The target was a bacterial protein-tyrosine-phosphatase: MKSFLFVCLGNICRSPTAEAVFKFQAKQAGYDFKVSSAGTGAWHEGEPPDERSIKAGMKRGYDFQGQISRKISQKDFLEYDYILAMDKSNYQDLIMMCPEYLVPKISLFLNFSTGSRLDEVPDPYYGGKDGFNDVLDLIEQASEGLILSLN

The starting binder was an antibody Fv: VH: EVQLQQSGPGLVKPSQTLSLTCAISGDSITSSPSILNWIRQSPSRGLEWLGRTFIGPVQGNDYAVSVKSRITINPDTSKNQFSLQLNSVTPEDTAVYYCARLTFIQGPGEPVTVEEVWGQGTMVTVSS VL: QAVVTQPASVSGSPGQSITISCTGTSSDDVEIDFVSWYQQHPGKAPKLIIYEVSKRPSGISYRFSGSKSGNTASLTISGLQAEDEANYYCSSDGGGMSFGGGTKVTVL

Predicted starting complex, target first:
């Protein structure tokens, strides 16, 4: 059973959304994967996802129930086959933490997108409402591409 | 066959900067994602990792805490080389210095495997 | 900071199997999960023989195997041969590498 960890800074906006979207799309494609998310920072540990992310995702039918923000740990590099960074800053932080021989598990999430010209998911935290929908669009596209790469 | 060839002075005076170069032959430094390391070995401290630089989609350096304030590792892709600079050396920095390159190999439908190649070593003595 | 320890020496006869231990001194067992093993002959650079506890790089003999139990990783050399006489180092990587003190293997 393959396992996937989505990583952003705070684990309240981007990576929880990626977790929810990927779980849904993987299930629709007939997969039962281990899927989680984490942050490179600890500022929001113990908190649920940002309400704005939840609202945008729920309107599209995605389930965020039970998600709690956590900081990535060394054990995560062993437990997950895929570690998917939302942006280059997340990627760099992961490289710095990762045991050298496990670095190939880390990639930029949007590298899996088939149609996007962007290689980073922007952080919507300080933006307006439209930012959360834009993030969700990018995540859906990359998640679809990731699932197709598994066939 | 990939090989790493080290060069640099074998004797450095205290308070000066130690500079070593590691040249890669048989492959390009940018042909695949890789990790470039510097390690030293002395009778008193054994093998000691100094730091590494990442060559790939995003670059970065990771330095050992013991030398972090004094060390710089630089890739020079145009020369197919990477270097070590260690500032303000003392006799405690006397050691054999090694460079090493870790690359990741994956064939179609295959799991990732690794190849790690080390340089020949450079004995560096820090003395008046 | 992660620290691993090794025995100073291990010996065996040709054809036998020997095992070298690498024990974490921290209560955090993450360090044992990232153990690698290096072989170093006199006057030569170290050579990676095992990474990620039990994986062999291309070209490394199946006579070399790695395992872990509790807070200890182990390197096993089966069918011991004269060329296996060398120093062996374990390392851990928790976002920076730390090497053990080395084990001299003697083939009797």
């Amino acid at each position: 059973m393959k396992s996937f960890l989505f990583v952003c800074l705070g684990n309240i906006c981007r990576s929880p959304t990626a977790e929810a979207v990927f779980k849904f799309q993987a299930k629709q494609a007939g997969y039962d994967f281990k899927v989680s998310s984490a942050g490179t920072g600890a500022w929001h540990e113990g908190e649920p996802p940002d309400e704005r992310s939840i609202k945008a995702g729920m309107k599209r039918g995605y389930d965020f129930q039970g998600q709690i923000s956590r900081k990535i740990s060394q054990k995560d590099f062993l437990e997950y086959d895929y570690i998917l960074a939302m942006d280059k800053s997340n990627y760099q932080d992961l490289i710095m933490m990762c045991p050298e021989y496990l670095v190939p598990k880390i990639s930029l999430f949007l590298n899996f997108s088939t149609g996007s010209r962007l290689d980073e998911v922007p952080d919507p935290y300080y933006g307006g409402k439209d930012g959360f929908n834009d993030v969700l669009d990018l995540i859906e596209q990359a998640s679809e591409g990731l699932i197709l790469s598994l066939n | 066959e990939v090989q790493l060839q080290q060069s640099g002075p074998g004797l450095v005076k205290p308070s000066q900067t130690l500079s070593l170069t590691c040249a890669i032959s048989g492959d390009s430094i940018t042909s695949s994602p890789s990790i470039l390391n510097w390690i030293r070995q002395s009778p008193s401290r054994g093998l000691e990792w100094l730091g590494r630089t990442f060559i790939g989609p995003v670059q970065g350096n990771d330095y050992a805490v013991s030398v972090k304030s004094r060390i710089t590792i630089n890739p020079d892709t145009s020369k197919n080389q990477f270097s070590l600079q260690l500032n303000s050396v003392t006799p405690e920095d006397t050691a054999v210095y090694y460079c090493a390159r870790l690359t990741f190999i994956q064939g179609p439908g295959e799991p990732v495997t690794v190849e790690e190649v080390w340089g020949q070593g450079t004995m560096v003595t820090v003395s008046s | 900071q992660a620290v691993v320890t090794q025995p100073a020496s291990v010996s065996g006869s040709p054809g036998q199997s020997i095992t070298i231990s690498c024990t974490g001194t921290s209560s955090d067992d993450v360090e044992i999960d990232f153990v690698s093993w290096y072989q170093q002959h006199p006057g030569k650079a170290p050579k990676l023989i095992i990474y990620e506890v039990s994986k062999r790089p291309s070209g490394i003999s199946y006579r070399f195997s790695g395992s872990k139990s509790g807070n200890t990783a182990s390197l096993t050399i089966s069918g011991l041969q004269a060329e296996d006489e060398a120093n062996y180092y374990c390392s851990s990587d928790g976002g920076g590498m730390s090497f053990g003190g080395g084990t001299k293997v003697t083939v009797l």

Numbering runs sequentially along each chain, not by an antibody scheme. The structures and every effect on binding described here are a prediction model's plausible estimates, and none was measured.

The site was mostly helical, taking in target Q74 and L78 and much of the stretch from K88 to P104, with a short loop at C98 and P99. Heavy-chain CDR-H2 lay against target K88, Y91, Q92 and I95, while CDR-H3 reached E100, Y101 and P104. The light chain covered target Q74, L78, P99 and L102, and both chains met around E100 and Y101. This design served as the first parent.

The first mutant, heavy-chain F104I + light-chain V30Y, was predicted to diminish binding. The isoleucine still rested on target Y101 and P104, as the phenylalanine had, and the tyrosine added K75 to the valine's contact with Q74. Light-chain E52 picked up target L78, while light-chain Y38 and L48 let go of target Y101. These mixed shifts did not identify which change was responsible.

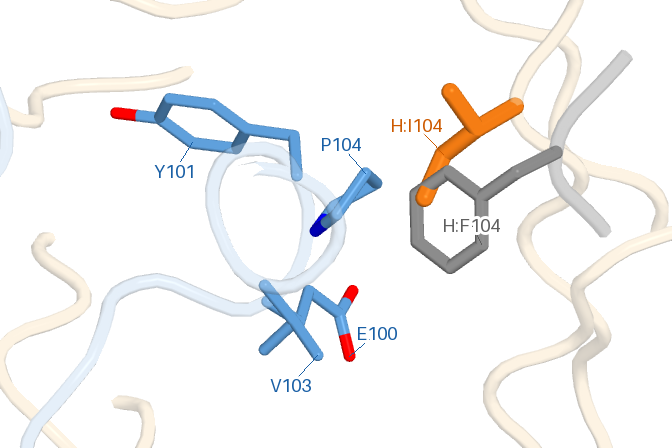
Heavy-chain F104I beside target E100, Y101, V103 and P104, with the old side chain gray, the new one orange and the target's residues blue. The close-ups each come from a single predicted structure, whose polar contacts are dashed; the description keeps to bonds found in a majority of the models.

Heavy-chain N61M + F104L diminished predicted binding sharply. In the parent, the asparagine only grazed target M96, and the phenylalanine lay against Y101 and P104. The mutant could not be placed on the target with any confidence, so there were no new contacts from which to explain the loss.

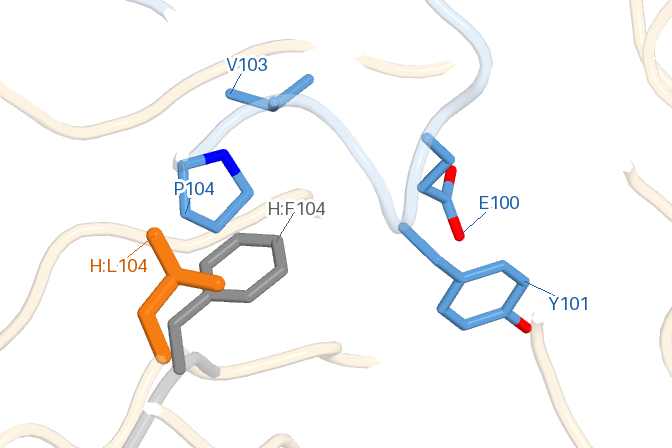
Heavy-chain F104L laid onto the parent's pose, with target E100, Y101, V103 and P104.

With heavy-chain F104T alone, modelled binding was essentially unchanged. The small threonine kept target P104 but no longer reached Y101, which also lost light-chain Y38 and L48. Meanwhile light-chain D33 formed a salt bridge with target K75, and light-chain E52 met target L78. Either these gains compensated, or the phenylalanine ring had been contributing little.

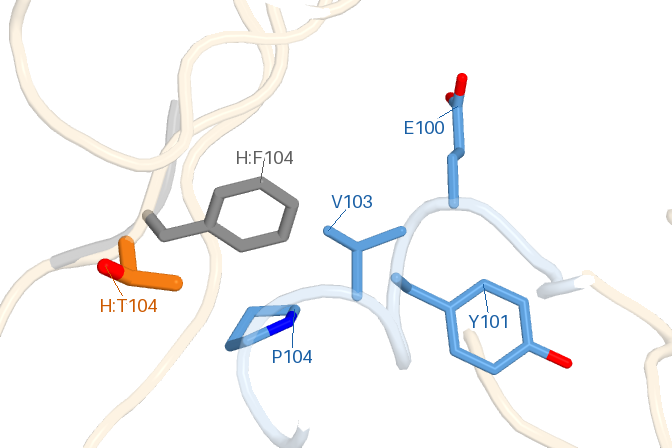
Heavy-chain F104T near target E100, Y101, V103 and P104.

Heavy-chain T103V + V112L was predicted to make no real difference. Neither threonine nor valine at heavy-chain 103 made a lasting contact with the target, and the leucine at 112 leaned on target P104 just as the valine had. The extra carbon apparently found nothing more to cover.

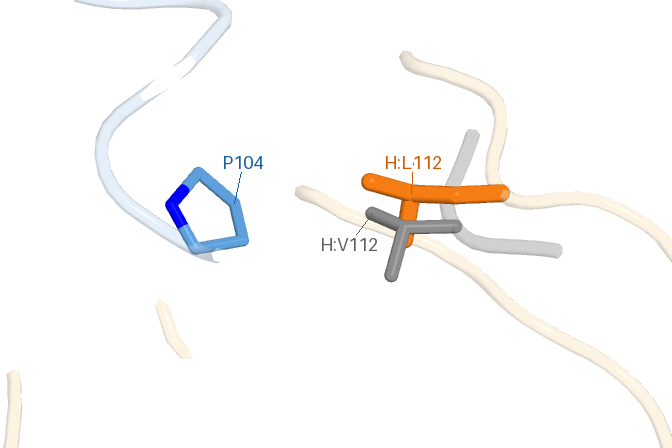
Heavy-chain V112L next to target P104.

Light-chain D93L left computed binding about level with the parent. The aspartate had touched target P99 and hydrogen-bonded to the backbone of E100, at the price of bringing two negative charges together. Leucine removed both the bond and the repulsion, kept target P99 and added Q74, while heavy-chain V114 reached target Y101. The gains and the loss may simply have cancelled.

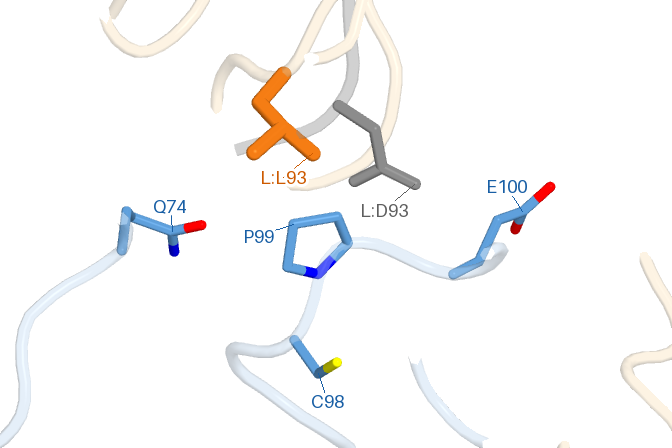
Light-chain D93L among target Q74, C98, P99 and E100.

For light-chain D29G + F34E, the prediction was greatly diminished binding. No reliable complex emerged, leaving only the parent's contacts as a guide. There the aspartate had no steady partner, whereas the phenylalanine spanned target Q74, L78, P99 and L102. A carboxylate would be expected to suit that largely hydrophobic patch poorly, although the glycine could also have loosened CDR-L1.

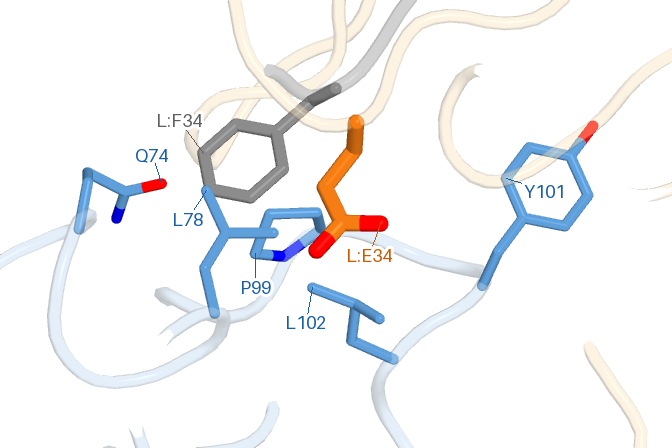
Light-chain F34E superimposed on the parent's pose, with target Q74, L78, P99, Y101 and L102.

The mutant carrying heavy-chain Q59E + light-chain F34Y showed diminished binding in the prediction. The tyrosine retained target L78, P99 and L102 and hydrogen-bonded to the backbone of Q74. The glutamate made a backbone hydrogen bond with target Q92, which the glutamine had only brushed. These contacts did not explain the result, though new polar groups can cost more in lost hydration than their bonds repay.

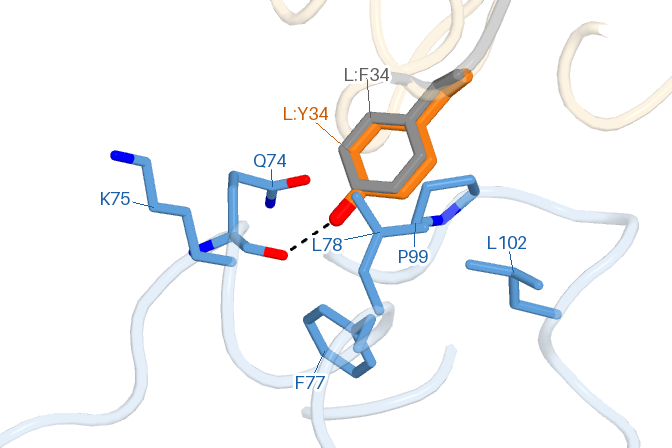
Light-chain F34Y with target Q74, K75, F77, L78, P99 and L102.

Heavy-chain I35F + F104Y was predicted to boost binding, and this mutant became the parent. The phenylalanine in CDR-H1 kept the isoleucine's contacts with target E100 and V103 and extended to I95. The tyrosine in CDR-H3 stayed on target P104, exchanged Y101 for E100 and V103, and hydrogen-bonded to the E100 backbone, which a phenylalanine side chain cannot do. Heavy-chain R52 also settled against target E100, and heavy-chain V114 against Y101. Fuller packing and a well-placed hydroxyl could both have helped, but their shares could not be separated.

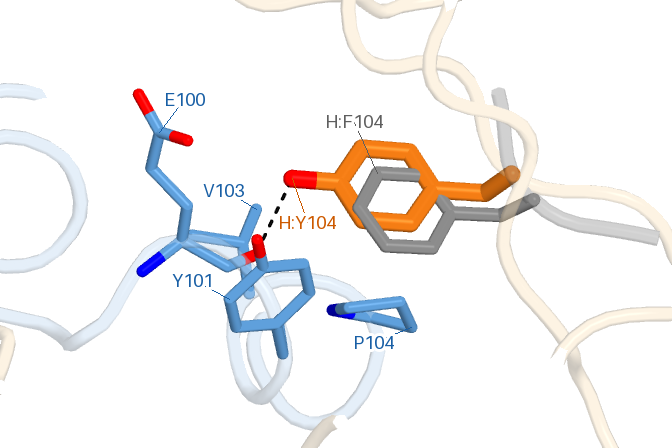
Heavy-chain F104Y alongside target E100, Y101, V103 and P104.

On that background, heavy-chain E116R boosted predicted binding and was carried forward. The glutamate had held a negative charge close to target E100, and arginine replaced that pairing with a salt bridge. Target E100 now had a second positive partner besides heavy-chain R52. Turning repulsion into attraction was the likely reason for the gain, and it apparently outweighed the lost contacts of light-chain V30 with target K75 and light-chain L48 with target Y101.

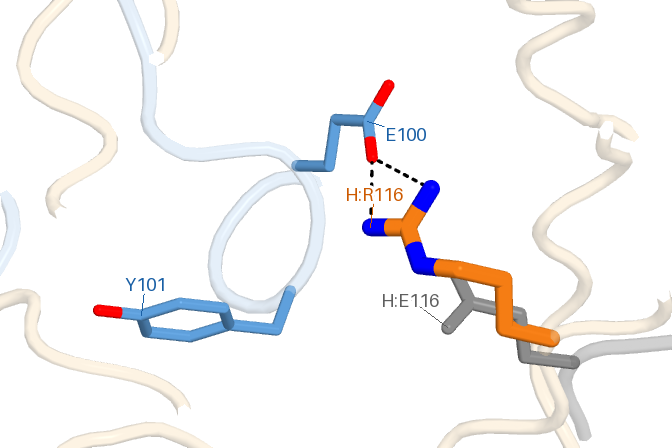
Heavy-chain E116R beside target E100 and Y101.

Heavy-chain F54R + light-chain G94V was computed to diminish binding severely. The phenylalanine had rested on target I95 and M96, but the arginine hardly reached I95. Heavy-chain P57 also came off target Y91, and heavy-chain Y104 off V103. Light-chain 94 was marginal to the interface as either glycine or valine, so the charge introduced at a hydrophobic surface was the likelier cause, although the valine might have strained its loop.

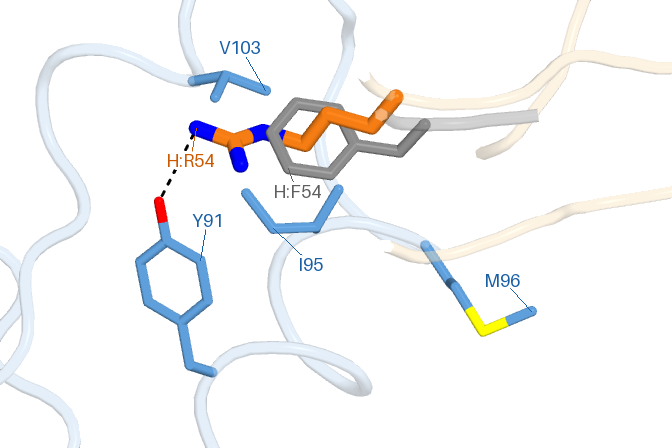
Heavy-chain F54R near target Y91, I95, M96 and V103.

With heavy-chain L102N + Y104M, expected binding diminished. The asparagine stayed against target E100, as the leucine had, and added a hydrogen bond to it. The methionine held only target P104, giving up the tyrosine's contacts with E100 and V103 and its backbone hydrogen bond. The asparagine's bond and a regained contact between light-chain V30 and target K75 seemed insufficient to replace them.

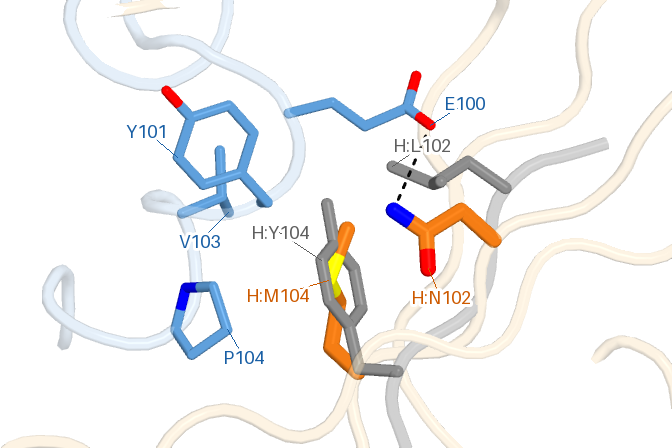
Heavy-chain L102N + Y104M with target E100, Y101, V103 and P104.

The single change heavy-chain F54L diminished modelled binding. Leucine preserved the contact with target I95 but not M96, which heavy-chain D62 took up. Farther away, heavy-chain Y104 lost target V103, and light-chain D93 shifted onto Y101 at the expense of P99 and its bond to the E100 backbone. Hydrophobic character alone thus appeared inadequate at heavy-chain 54, where the broad ring probably helped seat the whole Fv.

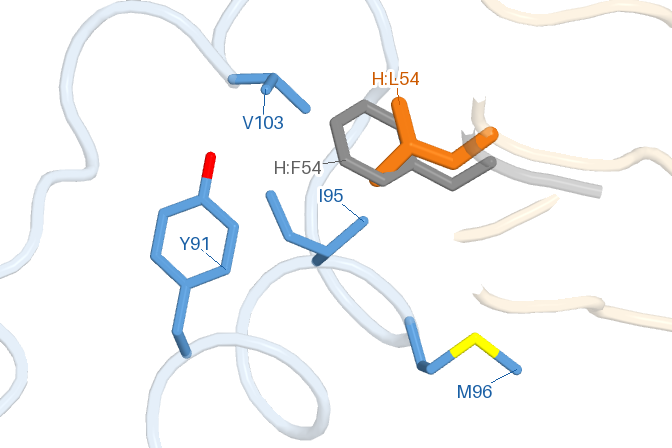
Heavy-chain F54L among target Y91, I95, M96 and V103.

Heavy-chain P33I + G60A gave a predicted boost in binding, and both changes passed into the parent. The glycine had only skimmed target Q92 and M96, whereas the alanine settled onto I95. The isoleucine came just within reach of target V103 and P104, where the proline had made no stable contact. Heavy-chain F54 gained target Y91 and heavy-chain D62 gained M96, although heavy-chain Y104 lost V103. A snugger CDR-H2 was a plausible explanation, but removing the proline from CDR-H1 may also have mattered.

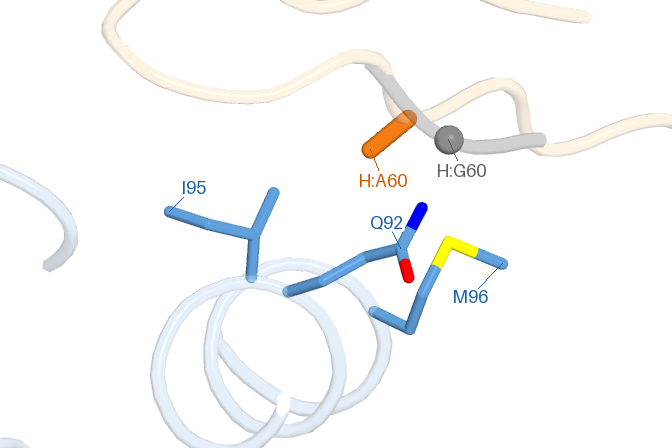
Heavy-chain G60A next to target Q92, I95 and M96.

Light-chain V30P + G94H had no appreciable effect on computed binding. In this parent the valine had no consistent target contact, and the glycine lay at the fringe of target Q74 and M97. Both new side chains leaned on Q74, which suggested that extra contact with this flexible, polar residue was worth little.

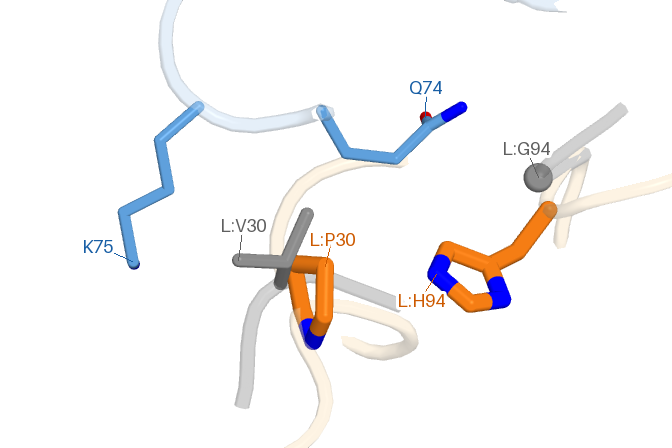
Light-chain V30P + G94H beside target Q74 and K75.

After light-chain E52D, predicted binding stayed much the same. The glutamate had lain against target L102, while the shorter aspartate only grazed Y101 and L102. A salt bridge appeared between light-chain D29 and target K75, so the weakened contact was presumably either minor or offset.

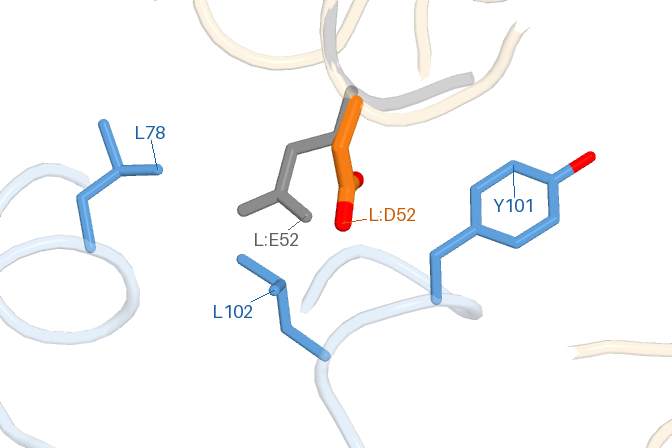
Light-chain E52D near target L78, Y101 and L102.

Heavy-chain Y104I + light-chain Y51W was predicted to diminish binding. The tryptophan rested on target Y101, like the tyrosine it replaced. The isoleucine kept target Y101 and P104 but lost both the packing and the backbone hydrogen bond at E100. Heavy-chain R52 also left target E100, trading its salt bridge for a bond to the M96 backbone, while heavy-chain F35 lost V103 and heavy-chain A60 gained Q92. The looser hold on target E100 offered the simplest explanation.

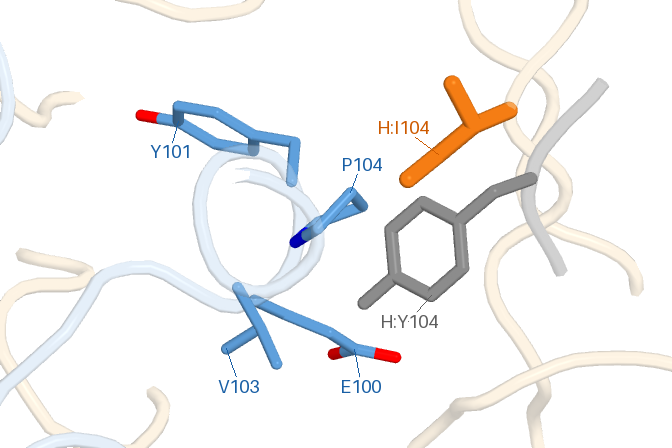
Heavy-chain Y104I with target E100, Y101, V103 and P104.

Heavy-chain V58H + light-chain E52W diminished modelled binding by a wide margin. The valine had fitted against target K88, Y91 and Q92, of which histidine kept only Q92. The tryptophan added target L78 to L102, and light-chain S36 and D93 gained hydrogen bonds to target Y101. However, heavy-chain N37 lost its hydrogen bond to target E100, heavy-chain R52 its packing there, and heavy-chain A60 its contact with I95. The light chain seemed to have gained at the expense of more valuable heavy-chain contacts.

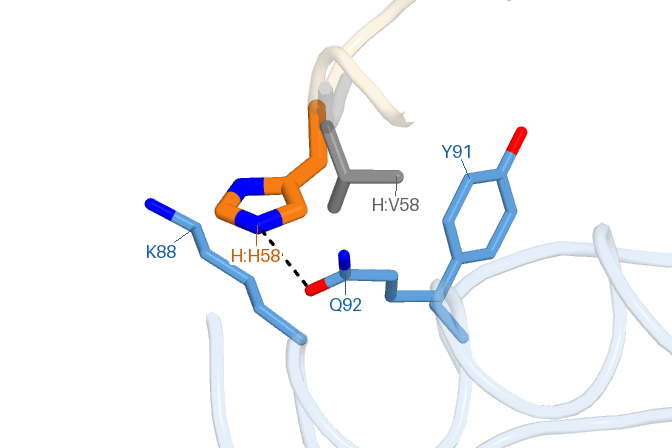
Heavy-chain V58H alongside target K88, Y91 and Q92.

The best design overall carried heavy-chain P33I + I35F + G60A + F104Y + E116R, with the light chain unaltered. Its interface was modelled with confidence, and its predicted binding was far better than that of the starting Fv.

Its sequence was: VH: EVQLQQSGPGLVKPSQTLSLTCAISGDSITSSISFLNWIRQSPSRGLEWLGRTFIGPVQANDYAVSVKSRITINPDTSKNQFSLQLNSVTPEDTAVYYCARLTYIQGPGEPVTVERVWGQGTMVTVSS VL: QAVVTQPASVSGSPGQSITISCTGTSSDDVEIDFVSWYQQHPGKAPKLIIYEVSKRPSGISYRFSGSKSGNTASLTISGLQAEDEANYYCSSDGGGMSFGGGTKVTVL

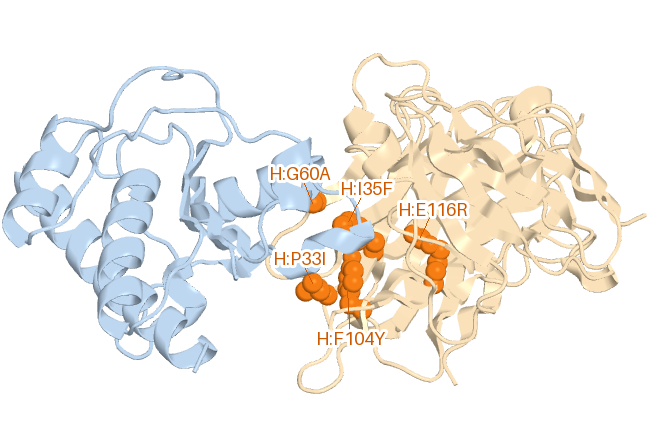
The whole final complex, with the target pale blue, the binder pale orange and the side chains that differ from the start as orange spheres.

Taken together, the predictions favored a binder built around target E100. That meant arginines at heavy-chain 52 and 116 to pair with its charge, a hydrogen bond from heavy-chain N37, and a tyrosine at heavy-chain 104 to reach its backbone while covering target Y101 and P104. Among the gains, only the arginine at heavy-chain 116 was shown in isolation.

On either side, the predictions favored closely fitted nonpolar side chains. Target Y91, I95 and V103 were best served by phenylalanines at heavy-chain 35 and 54, supported by a compact valine at heavy-chain 58 and an alanine at 60. Target L78, P99 and L102 were best matched by phenylalanine at light-chain 34. Heavy-chain 103 and 112 and light-chain 93 tolerated the changes tried without benefit, as did light-chain 52 when shortened to aspartate.

The predictions argued against an acid at heavy-chain 116 and a leucine at heavy-chain 54. On the less certain evidence of paired changes, they also disfavored a charge in place of heavy-chain F54 or light-chain F34, and the replacement of heavy-chain V58 or Y104. Added contacts at the rim did not appear to make up for disturbing the grip on target E100 or the hydrophobic packing around it.